# An antibody interface on a Psychromonas HIT protein

The target was a histidine triad (HIT) protein from Psychromonas. Its site comprised helical surfaces, neighbouring loops and a strand residue, and the binder was an antibody Fv.

Target sequence: MSIELDQNLQKDCYKLAESEDYLWLLLNNRYFLWMIIVPNTAQTELYRLTEQEQQKLTQQSNMISEFITQNFACDKLNVASIGNIVAQIHLHIIARTTTDLCWPGVVWGTEHKAPYPIDAVLEIQTKLQQFCLDKNITGYHFSAPEIKAVQ

Starting design: VH: QVQLQQSGPRLVRPSQTLSLTCAISGDSVSSSTSAWSWIRQSPSRGLEWLGRTFYIEQWKDDYAVSVKSRITVNPDTSRNQFTLQLNSVTPEDTALYYCARSSGLYPPNPYYFDYWGQGTLVTVSS VL: QSALTQPASVSGSPGQSITISCTGTSSEVERLYPASWYQQHPDKAPKVLLYEVSKRPSGVSSRFSGSKSGNTASLTISGLQAEDQADYHCSSYAGGGRYVFGGGTKLTVL

Structure prediction before any mutation:
Amino acid sequence: MSIELDQNLQKDCYKLAESEDYLWLLLNNRYFLWMIIVPNTAQTELYRLTEQEQQKLTQQSNMISEFITQNFACDKLNVASIGNIVAQIHLHIIARTTTDLCWPGVVWGTEHKAPYPIDAVLEIQTKLQQFCLDKNITGYHFSAPEIKAVQ
Amino acid sequence: QVQLQQSGPRLVRPSQTLSLTCAISGDSVSSSTSAWSWIRQSPSRGLEWLGRTFYIEQWKDDYAVSVKSRITVNPDTSRNQFTLQLNSVTPEDTALYYCARSSGLYPPNPYYFDYWGQGTLVTVSS
Amino acid sequence: QSALTQPASVSGSPGQSITISCTGTSSEVERLYPASWYQQHPDKAPKVLLYEVSKRPSGVSSRFSGSKSGNTASLTISGLQAEDQADYHCSSYAGGGRYVFGGGTKLTVL
Repeated sequence: MSIELDQNLQKDCYKLAESEDYLWLLLNNRYFLWMIIVPNTAQTELYRLTEQEQQKLTQQSNMISEFITQNFACDKLNVASIGNIVAQIHLHIIARTTTDLCWPGVVWGTEHKAPYPIDAVLEIQTKLQQFCLDKNITGYHFSAPEIKAVQ
Repeated sequence: QVQLQQSGPRLVRPSQTLSLTCAISGDSVSSSTSAWSWIRQSPSRGLEWLGRTFYIEQWKDDYAVSVKSRITVNPDTSRNQFTLQLNSVTPEDTALYYCARSSGLYPPNPYYFDYWGQGTLVTVSS
Repeated sequence: QSALTQPASVSGSPGQSITISCTGTSSEVERLYPASWYQQHPDKAPKVLLYEVSKRPSGVSSRFSGSKSGNTASLTISGLQAEDQADYHCSSYAGGGRYVFGGGTKLTVL
């Protein structure tokens, strides 16, 4: 079963894992550990989710936040939803460091872009899969990412 | 293979500036995948990371809080080396100084030092 | 005080297994990133044994293994040999682009 994904997210991101209800993405910009959670819903605004769906999405945010902070250098997380171009609900979780290229500003609209080498994407995906095993998180399918850019 | 060769004086007077150089072979000081650190070791403090410099579209540096007001780590791309300057030294700065490389600058960020220089024992004494 | 605590010394006999711990403070649990371990023989520079908790660089014996539970990382040396007698240091990212080392552990092989 596949969650329907906005074409801009599909173009710009690697799919790391998918469950029945959530898709975990990595934005294809090697300068940032920038993950995106996409719930399987037709709703386009967070407040229109049921209370149970909102609670589960928060649990997803906490889970991905823990993965990031345990496996990567992270001085601060930025968590946001911005739907001006992509109306599909998607929650950004971004590791920030005091030495990253945008600190202390926001990463939205950054001119600092470079594609991930595919080996780096695979390494991040492997860490996420191991994190799920360590935490007894089940129901996620990890498939080989589609090639996005010349490395 | 990467090799780091240190040079610099072994005796420095209190209040003066300690300067050490680390020459790099087998990699570039401006490599977008590597960071270049100074680490010192003394019996009382053990290993102590002091600071680093690295290049991702621009030069960046990070310094330990304990020395932040006195330290500079400078790259030199023309000579493929980097230097430590530690101002206003006291006898407490007496230590064995190492330069080191860390790899994996992009996510995941570097977490380990895979190549080390040979070490330079610096004594701060009148 | 160091953000990483190691025992000052450990000892073992040839053929035994020993474990060296490296513990972050509770206030730094989310900052105890994948631990790295270094072996240092007298008058030599440190040499990386493990990175990202348990990964071994090429050329490091499989007798060296690592694990992490909560804010404690562990280095285990199995099949202890005389040449394992050395100092062992852990390290971690400490936020703000900074790194810290533990105080070091002297391993004596009896």

Binder residues carry H: or L: for the heavy or light chain, while target residues have no prefix; numbering is sequential along each chain. All structures and outcomes below were predicted by computation, and none was checked in the laboratory. Each variant was built on, and compared with, the best design so far.

## CDR-H2 and the surrounding loops

The first variant, H:Glu57→Met in CDR-H2 with L:Tyr93→His in CDR-L3, was predicted to weaken binding greatly. H:Glu57 had hydrogen-bonded to Tyr31 and His112, and L:Tyr93 to Asp75. Methionine cannot replace a carboxylate's hydrogen bonds, a plausible cause, but the variant could not be placed reliably on the target.

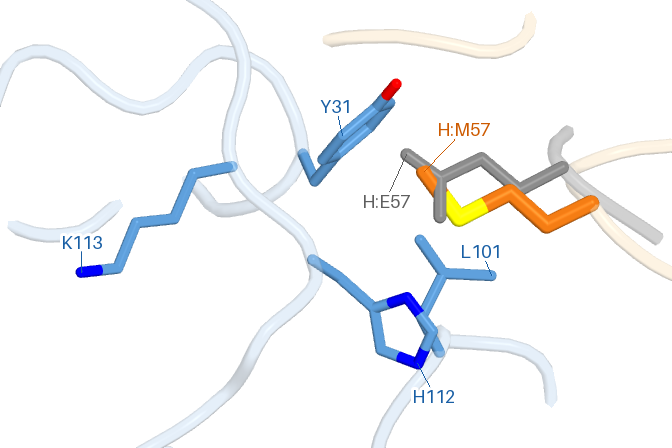
H:Glu57→Met near Tyr31 and His112, with the old side chain gray, the new one orange and target residues blue. Dashes in these pictures mark polar contacts in a single prediction; the text goes by what most predictions agree on, which may be fewer bonds.

Pairing H:Lys60→Asn in CDR-H2 with H:Pro107→Met in CDR-H3 gave a large predicted loss. The lysine had hydrogen-bonded to the backbone of Thr99 and Asp100, and the proline had rested on Leu33. No dependable complex emerged, so shorter reach and a looser loop remained conjectures.

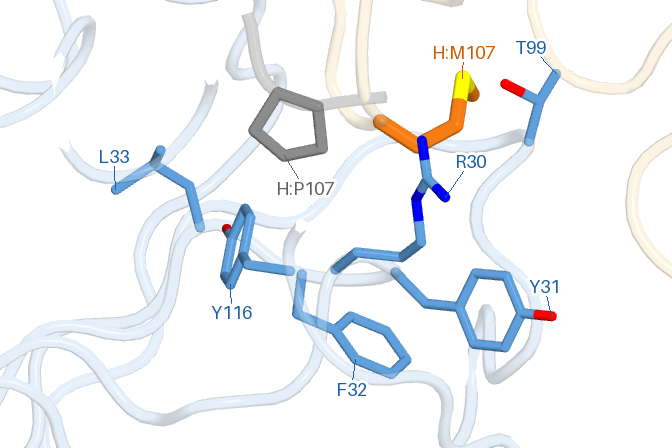
H:Pro107→Met near Tyr31 and Leu33, with the variant laid onto the earlier pose.

## CDR-L1 and the helix around Gln70

L:Tyr33→Trp in CDR-L1 with L:Lys55→Gly in CDR-L2 scored below the starting design. Tryptophan kept the packing against Phe72 and Ala73 and added Asn71, but glycine gave up a salt bridge to Glu123, which may have outweighed the extra contact.

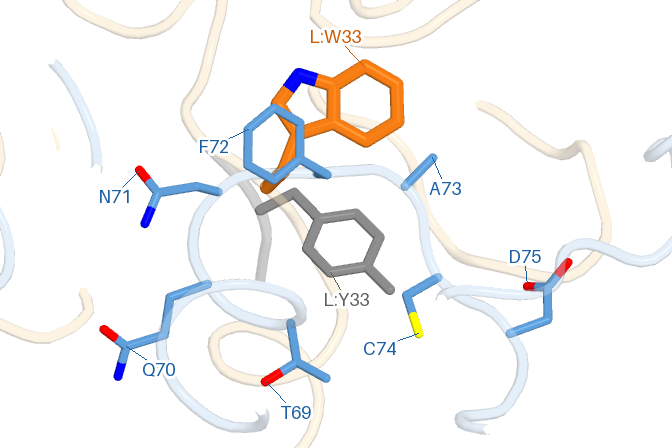
L:Tyr33→Trp beside Asn71, Phe72 and Ala73.

H:Gln58→Glu in CDR-H2 with L:Pro34→Tyr in CDR-L1 came out far behind in the prediction. The glutamine had lain against Leu101, while the proline had only grazed Gln70 and Asn71. The new arrangement was too uncertain to explain the loss.

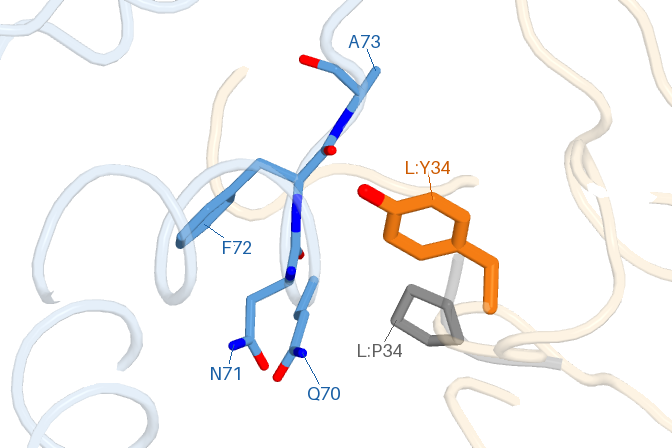
L:Pro34→Tyr beside Gln70, Asn71 and Phe72.

H:Ser32→Asp in CDR-H1 with L:Pro34→Phe was predicted to strengthen binding, and both were carried forward. Where serine had made no lasting contact, aspartate formed a salt bridge with Arg30. Phenylalanine covered Gln70, Asn71 and Phe72, and the adjacent L:Tyr33 gained a hydrogen bond to Gln70. Charge pairing, fuller packing on the helix, or both could have been responsible.

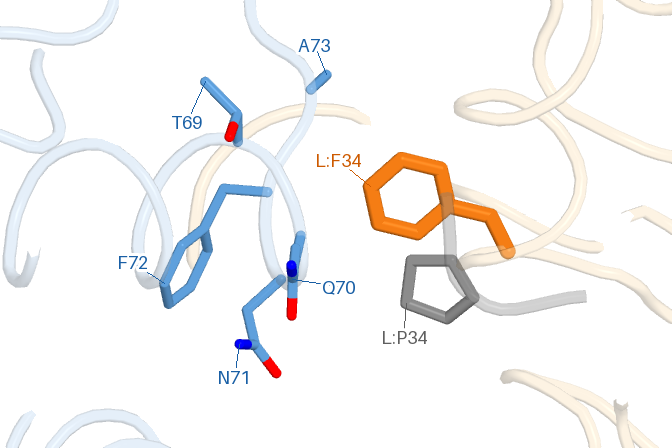
L:Pro34→Phe beside Gln70, Asn71 and Phe72.

Combining H:Tyr106→Ile, L:Glu28→Asp, L:Phe34→Tyr and L:Ser54→Asn produced a large predicted loss. In CDR-H3, H:106 moved from Arg30 and Ala120 to Phe72, Glu123 and Ile124, and H:Tyr111 lost its hold on Ala73. L:28 and L:54 still lacked stable contacts. L:Tyr34 gained hydrogen bonds to the backbone of Phe72 and Ala73, but its hydroxyl may have competed with CDR-H3 for that surface.

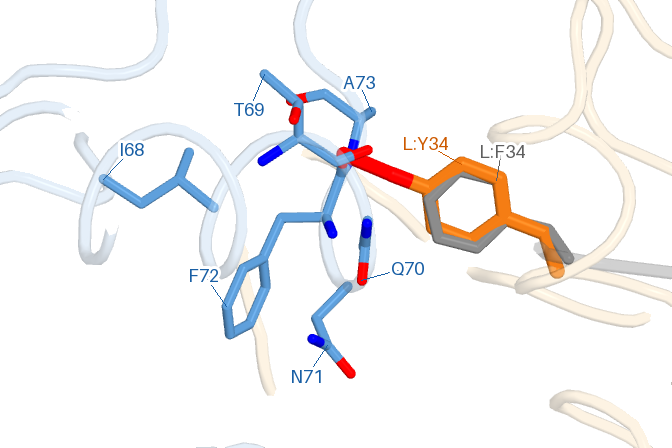
L:Phe34→Tyr beside Asn71, Phe72 and Ala73.

## The heavy chain around Tyr31, Leu101 and Ala73

H:Ile56→Trp in CDR-H2 with L:Gly96→Asp in CDR-L3 scored far below the best design so far. Despite its size, tryptophan retained only Tyr31, whereas isoleucine had also touched Leu101. L:Asp96 preserved the backbone hydrogen bond to Asp75 but set a negative charge beside it, probably causing repulsion.

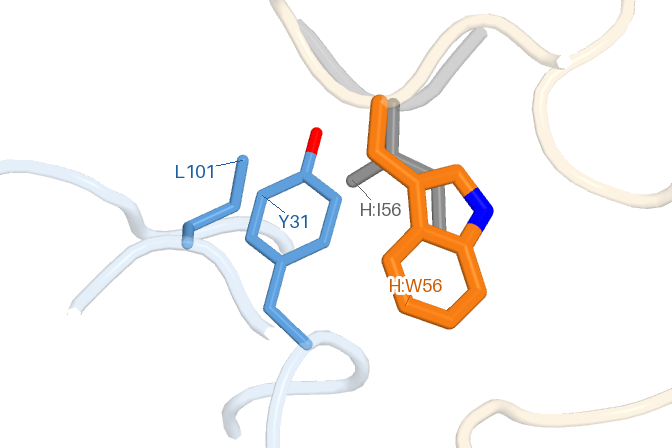
H:Ile56→Trp beside Tyr31 and Leu101.

Together, H:Ile56→Val, H:Lys60→Glu, H:Tyr106→Ile and H:Tyr111→Val were predicted to weaken binding. H:Val56 no longer reached Leu101, and H:Glu60 lost the hydrogen bond to the Asp100 backbone. H:Ile106 merely brushed the target, and H:Val111 abandoned Phe72 and Ala73. The shorter side chains apparently left the interface underfilled.

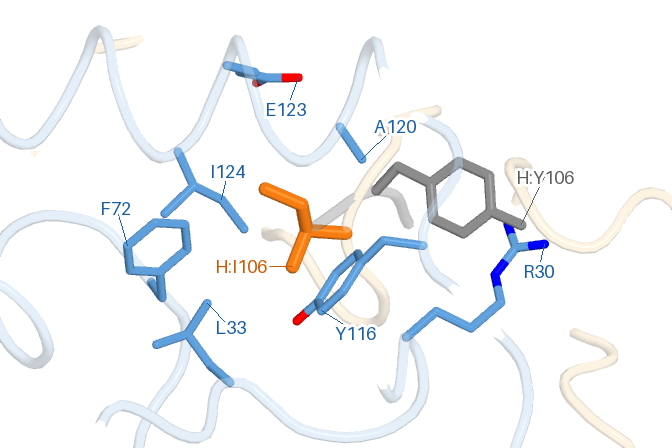
H:Tyr106→Ile among Arg30, Tyr116, Ala120 and Glu123.

A variant carrying H:Asp32→Thr, H:Lys60→Tyr, H:Asn109→Tyr and L:Tyr33→Asn fell far behind in the prediction. The original residues had engaged Arg30, Asp100, Ala73 and Gln70, respectively. Without a trustworthy structure, the loss could not be traced to any one mutation.

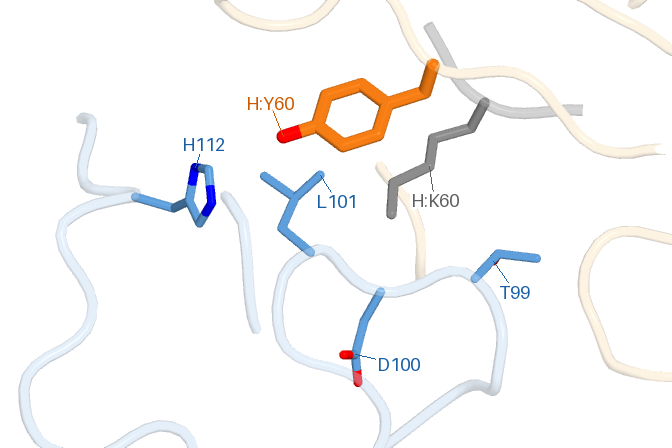
H:Lys60→Tyr beside Thr99, Asp100 and Leu101.

H:Lys60→Trp with H:Asn109→Thr in CDR-H3 brought a predicted loss. Tryptophan lay against Thr99 and Leu101 without lysine's bond to the backbone. H:109 shifted from Ala73 to Phe72, and H:Tyr111 lost contact with both. A new backbone hydrogen bond between H:Pro108 and Ala73 seemed insufficient compensation.

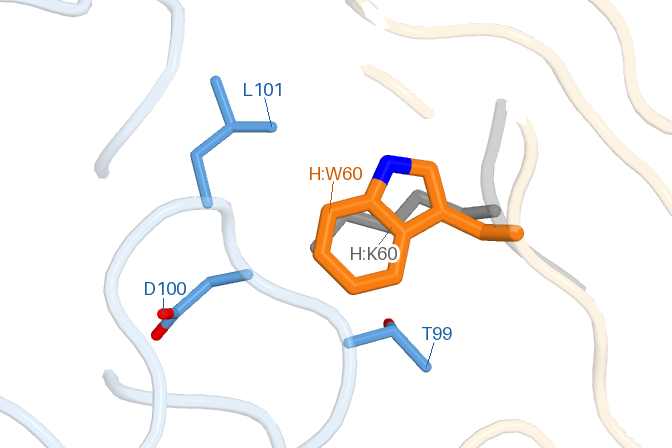
H:Lys60→Trp beside Thr99, Asp100 and Leu101.

With H:Asp32→Tyr and H:Glu57→Gln, predicted binding weakened sharply. The aspartate had paired with Arg30, and the glutamate had hydrogen-bonded to Tyr31 and His112. No reliable placement was found, but since both mutations removed a carboxylate, this patch may favor negative charge.

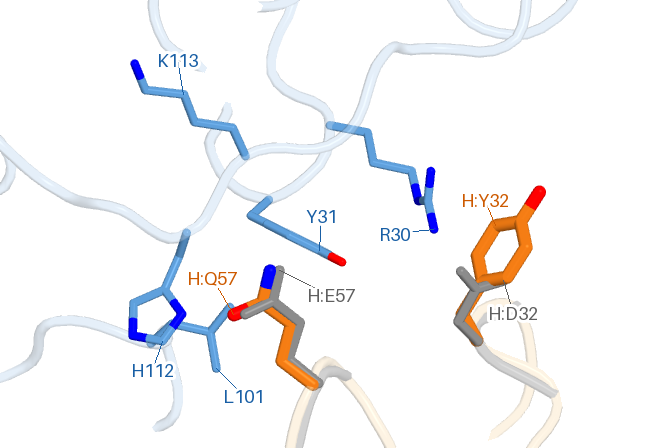
H:Glu57→Gln and H:Asp32→Tyr near Arg30, Tyr31 and His112, with the variant laid onto the earlier pose.

## The light-chain loops and CDR-H3

L:Tyr33→Asn with L:Gly96→Lys came out ahead in the prediction, and both were retained. Asparagine stayed against Gln70, now hydrogen-bonding to its backbone. Lysine kept the backbone bond to Asp75 and added packing there; its positive charge plausibly suited that acid, although no salt bridge appeared. Elsewhere, H:Lys60 switched its hydrogen bond from Asp100 to Thr99, and the H:Asp32 salt bridge disappeared.

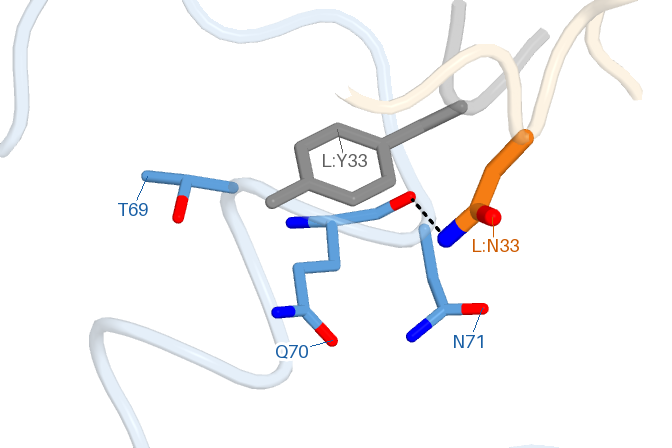
L:Tyr33→Asn beside Thr69, Gln70 and Asn71.

H:Pro108→Ser with L:Phe34→Leu scored below that design. Proline had packed along Ala120, Glu123, Ile124 and Lys127, whereas serine only skimmed Tyr116. Leucine kept Phe72 but exchanged Asn71 for Ala73. Reduced packing probably outweighed the return of the Arg30 salt bridge.

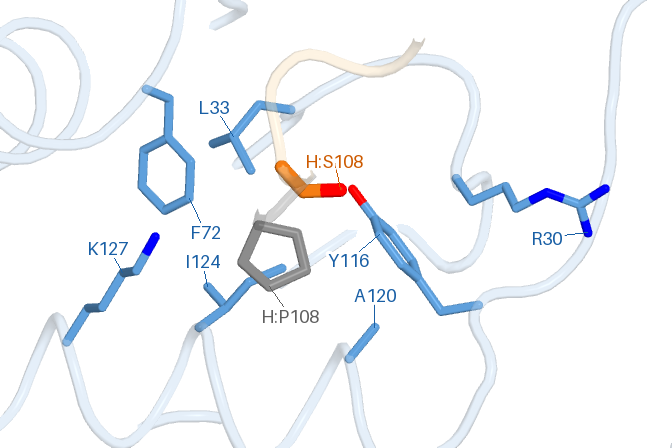
H:Pro108→Ser near Tyr116, Ala120, Ile124 and Lys127.

The set H:Gln58→Glu, H:Pro108→Ala, L:Glu30→Gly and L:Arg31→Asn yielded a predicted gain and was carried forward whole. H:Glu58 sat more firmly on Leu101, while H:Ala108 lost proline's helix packing. In CDR-L1, L:Asn31 loosened its contact with Gln70, and L:30 still had no steady partner. The binder also shifted: H:Leu105 met Ala120, H:Asp32 regained Arg30, L:Asn33 bonded backbone to backbone with Gln70, and H:Pro107 left Leu33 and Phe72. The gain may have reflected this repositioning more than any single side chain.

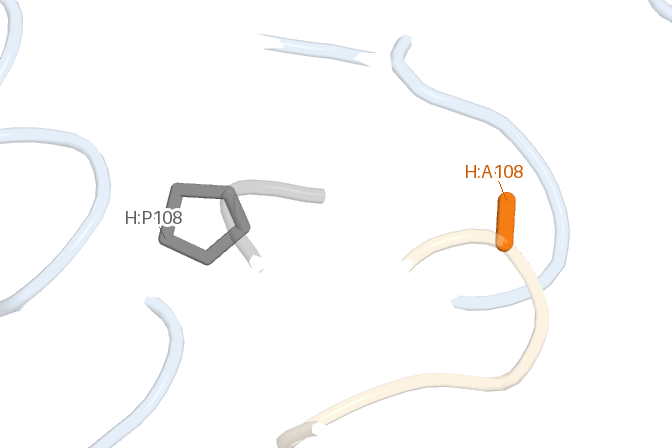
H:Pro108→Ala, with the old binder laid onto the new pose and no target residue near enough to draw.

H:Glu57→Ile with H:Tyr106→Glu was predicted to weaken binding severely. Isoleucine could not supply glutamate's hydrogen bonds to Tyr31 and His112, and a charge replaced the ring that had rested on Phe72 and Ile124. Either mismatch might have sufficed, although the resulting geometry was uncertain.

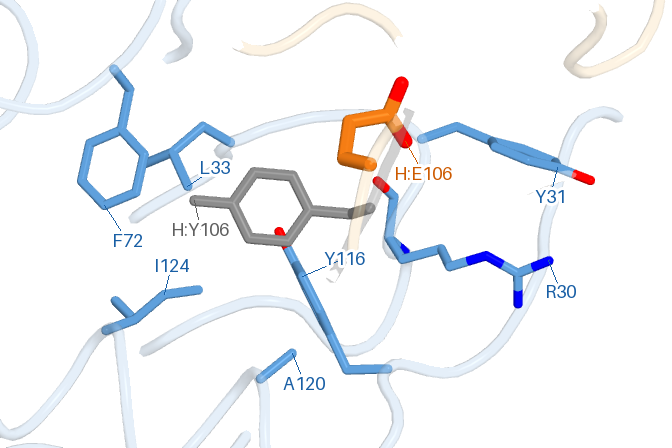
H:Tyr106→Glu near Phe72 and Ile124, with the variant laid onto the earlier pose.

H:Asp32→Ser, L:Asn33→Tyr, L:Phe34→Val and L:Lys96→Asn together scored far below the best design so far. Serine forfeited the Arg30 salt bridge, and valine scarcely reached Asn71 and Phe72. L:Tyr33 still hydrogen-bonded to Gln70, as did the L:Asn96 backbone to Asp75. Restored links from L:Lys55 to Glu123 and from L:Tyr93 to Asp75 apparently could not offset the losses.

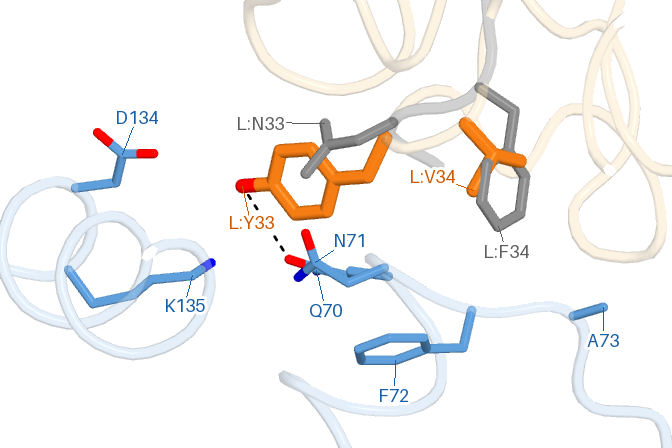
L:Asn33→Tyr and L:Phe34→Val beside Gln70, Asn71 and Phe72.

## The whole interface

The best design overall was the fourteenth variant, which came out far ahead of the start in the prediction and had a confidently modelled interface. It carried H:Ser32→Asp, H:Gln58→Glu, H:Pro108→Ala, L:Glu30→Gly, L:Arg31→Asn, L:Tyr33→Asn, L:Pro34→Phe and L:Gly96→Lys.

Final design: VH: QVQLQQSGPRLVRPSQTLSLTCAISGDSVSSDTSAWSWIRQSPSRGLEWLGRTFYIEEWKDDYAVSVKSRITVNPDTSRNQFTLQLNSVTPEDTALYYCARSSGLYPANPYYFDYWGQGTLVTVSS VL: QSALTQPASVSGSPGQSITISCTGTSSEVGNLNFASWYQQHPDKAPKVLLYEVSKRPSGVSSRFSGSKSGNTASLTISGLQAEDQADYHCSSYAGKGRYVFGGGTKLTVL

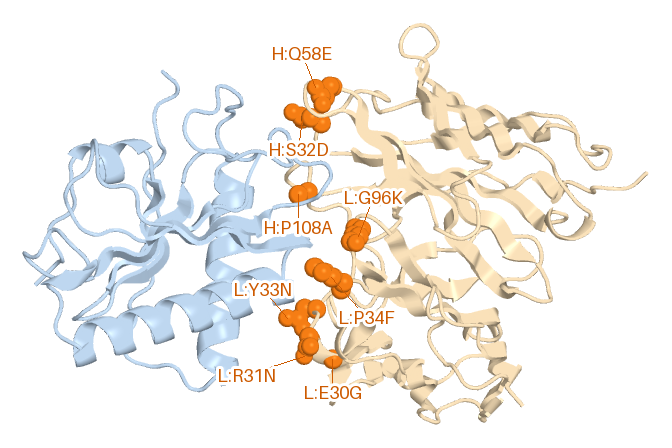
The final complex, with the target pale blue, the binder pale orange and side chains that differ from the start as orange spheres.

Because no mutation was tried alone, preferences at individual positions remained inferences. Against the target's loops, the predictions favored aspartate at H:32 facing Arg30, glutamate at H:57 bonding to Tyr31 and His112, isoleucine at H:56 spanning Tyr31 and Leu101, and lysine at H:60 reaching the backbone around Thr99. Against the helices, they favored phenylalanine at L:34 and tyrosine at H:106, both contacting Phe72, supported by H:Leu105 on Ala120 and a compact hydrogen-bonding residue at L:33. At L:96, whose backbone bonded to Asp75 with every side chain tried, lysine fared best.

The predictions argued against replacing H:Glu57 or H:Lys60, placing an acid beside Asp75, removing the ring at H:106, or exchanging L:Phe34 for tyrosine or a smaller aliphatic residue. Overall, they favored aromatic packing around Phe72, flanked by polar side chains matched to the target in charge and reach.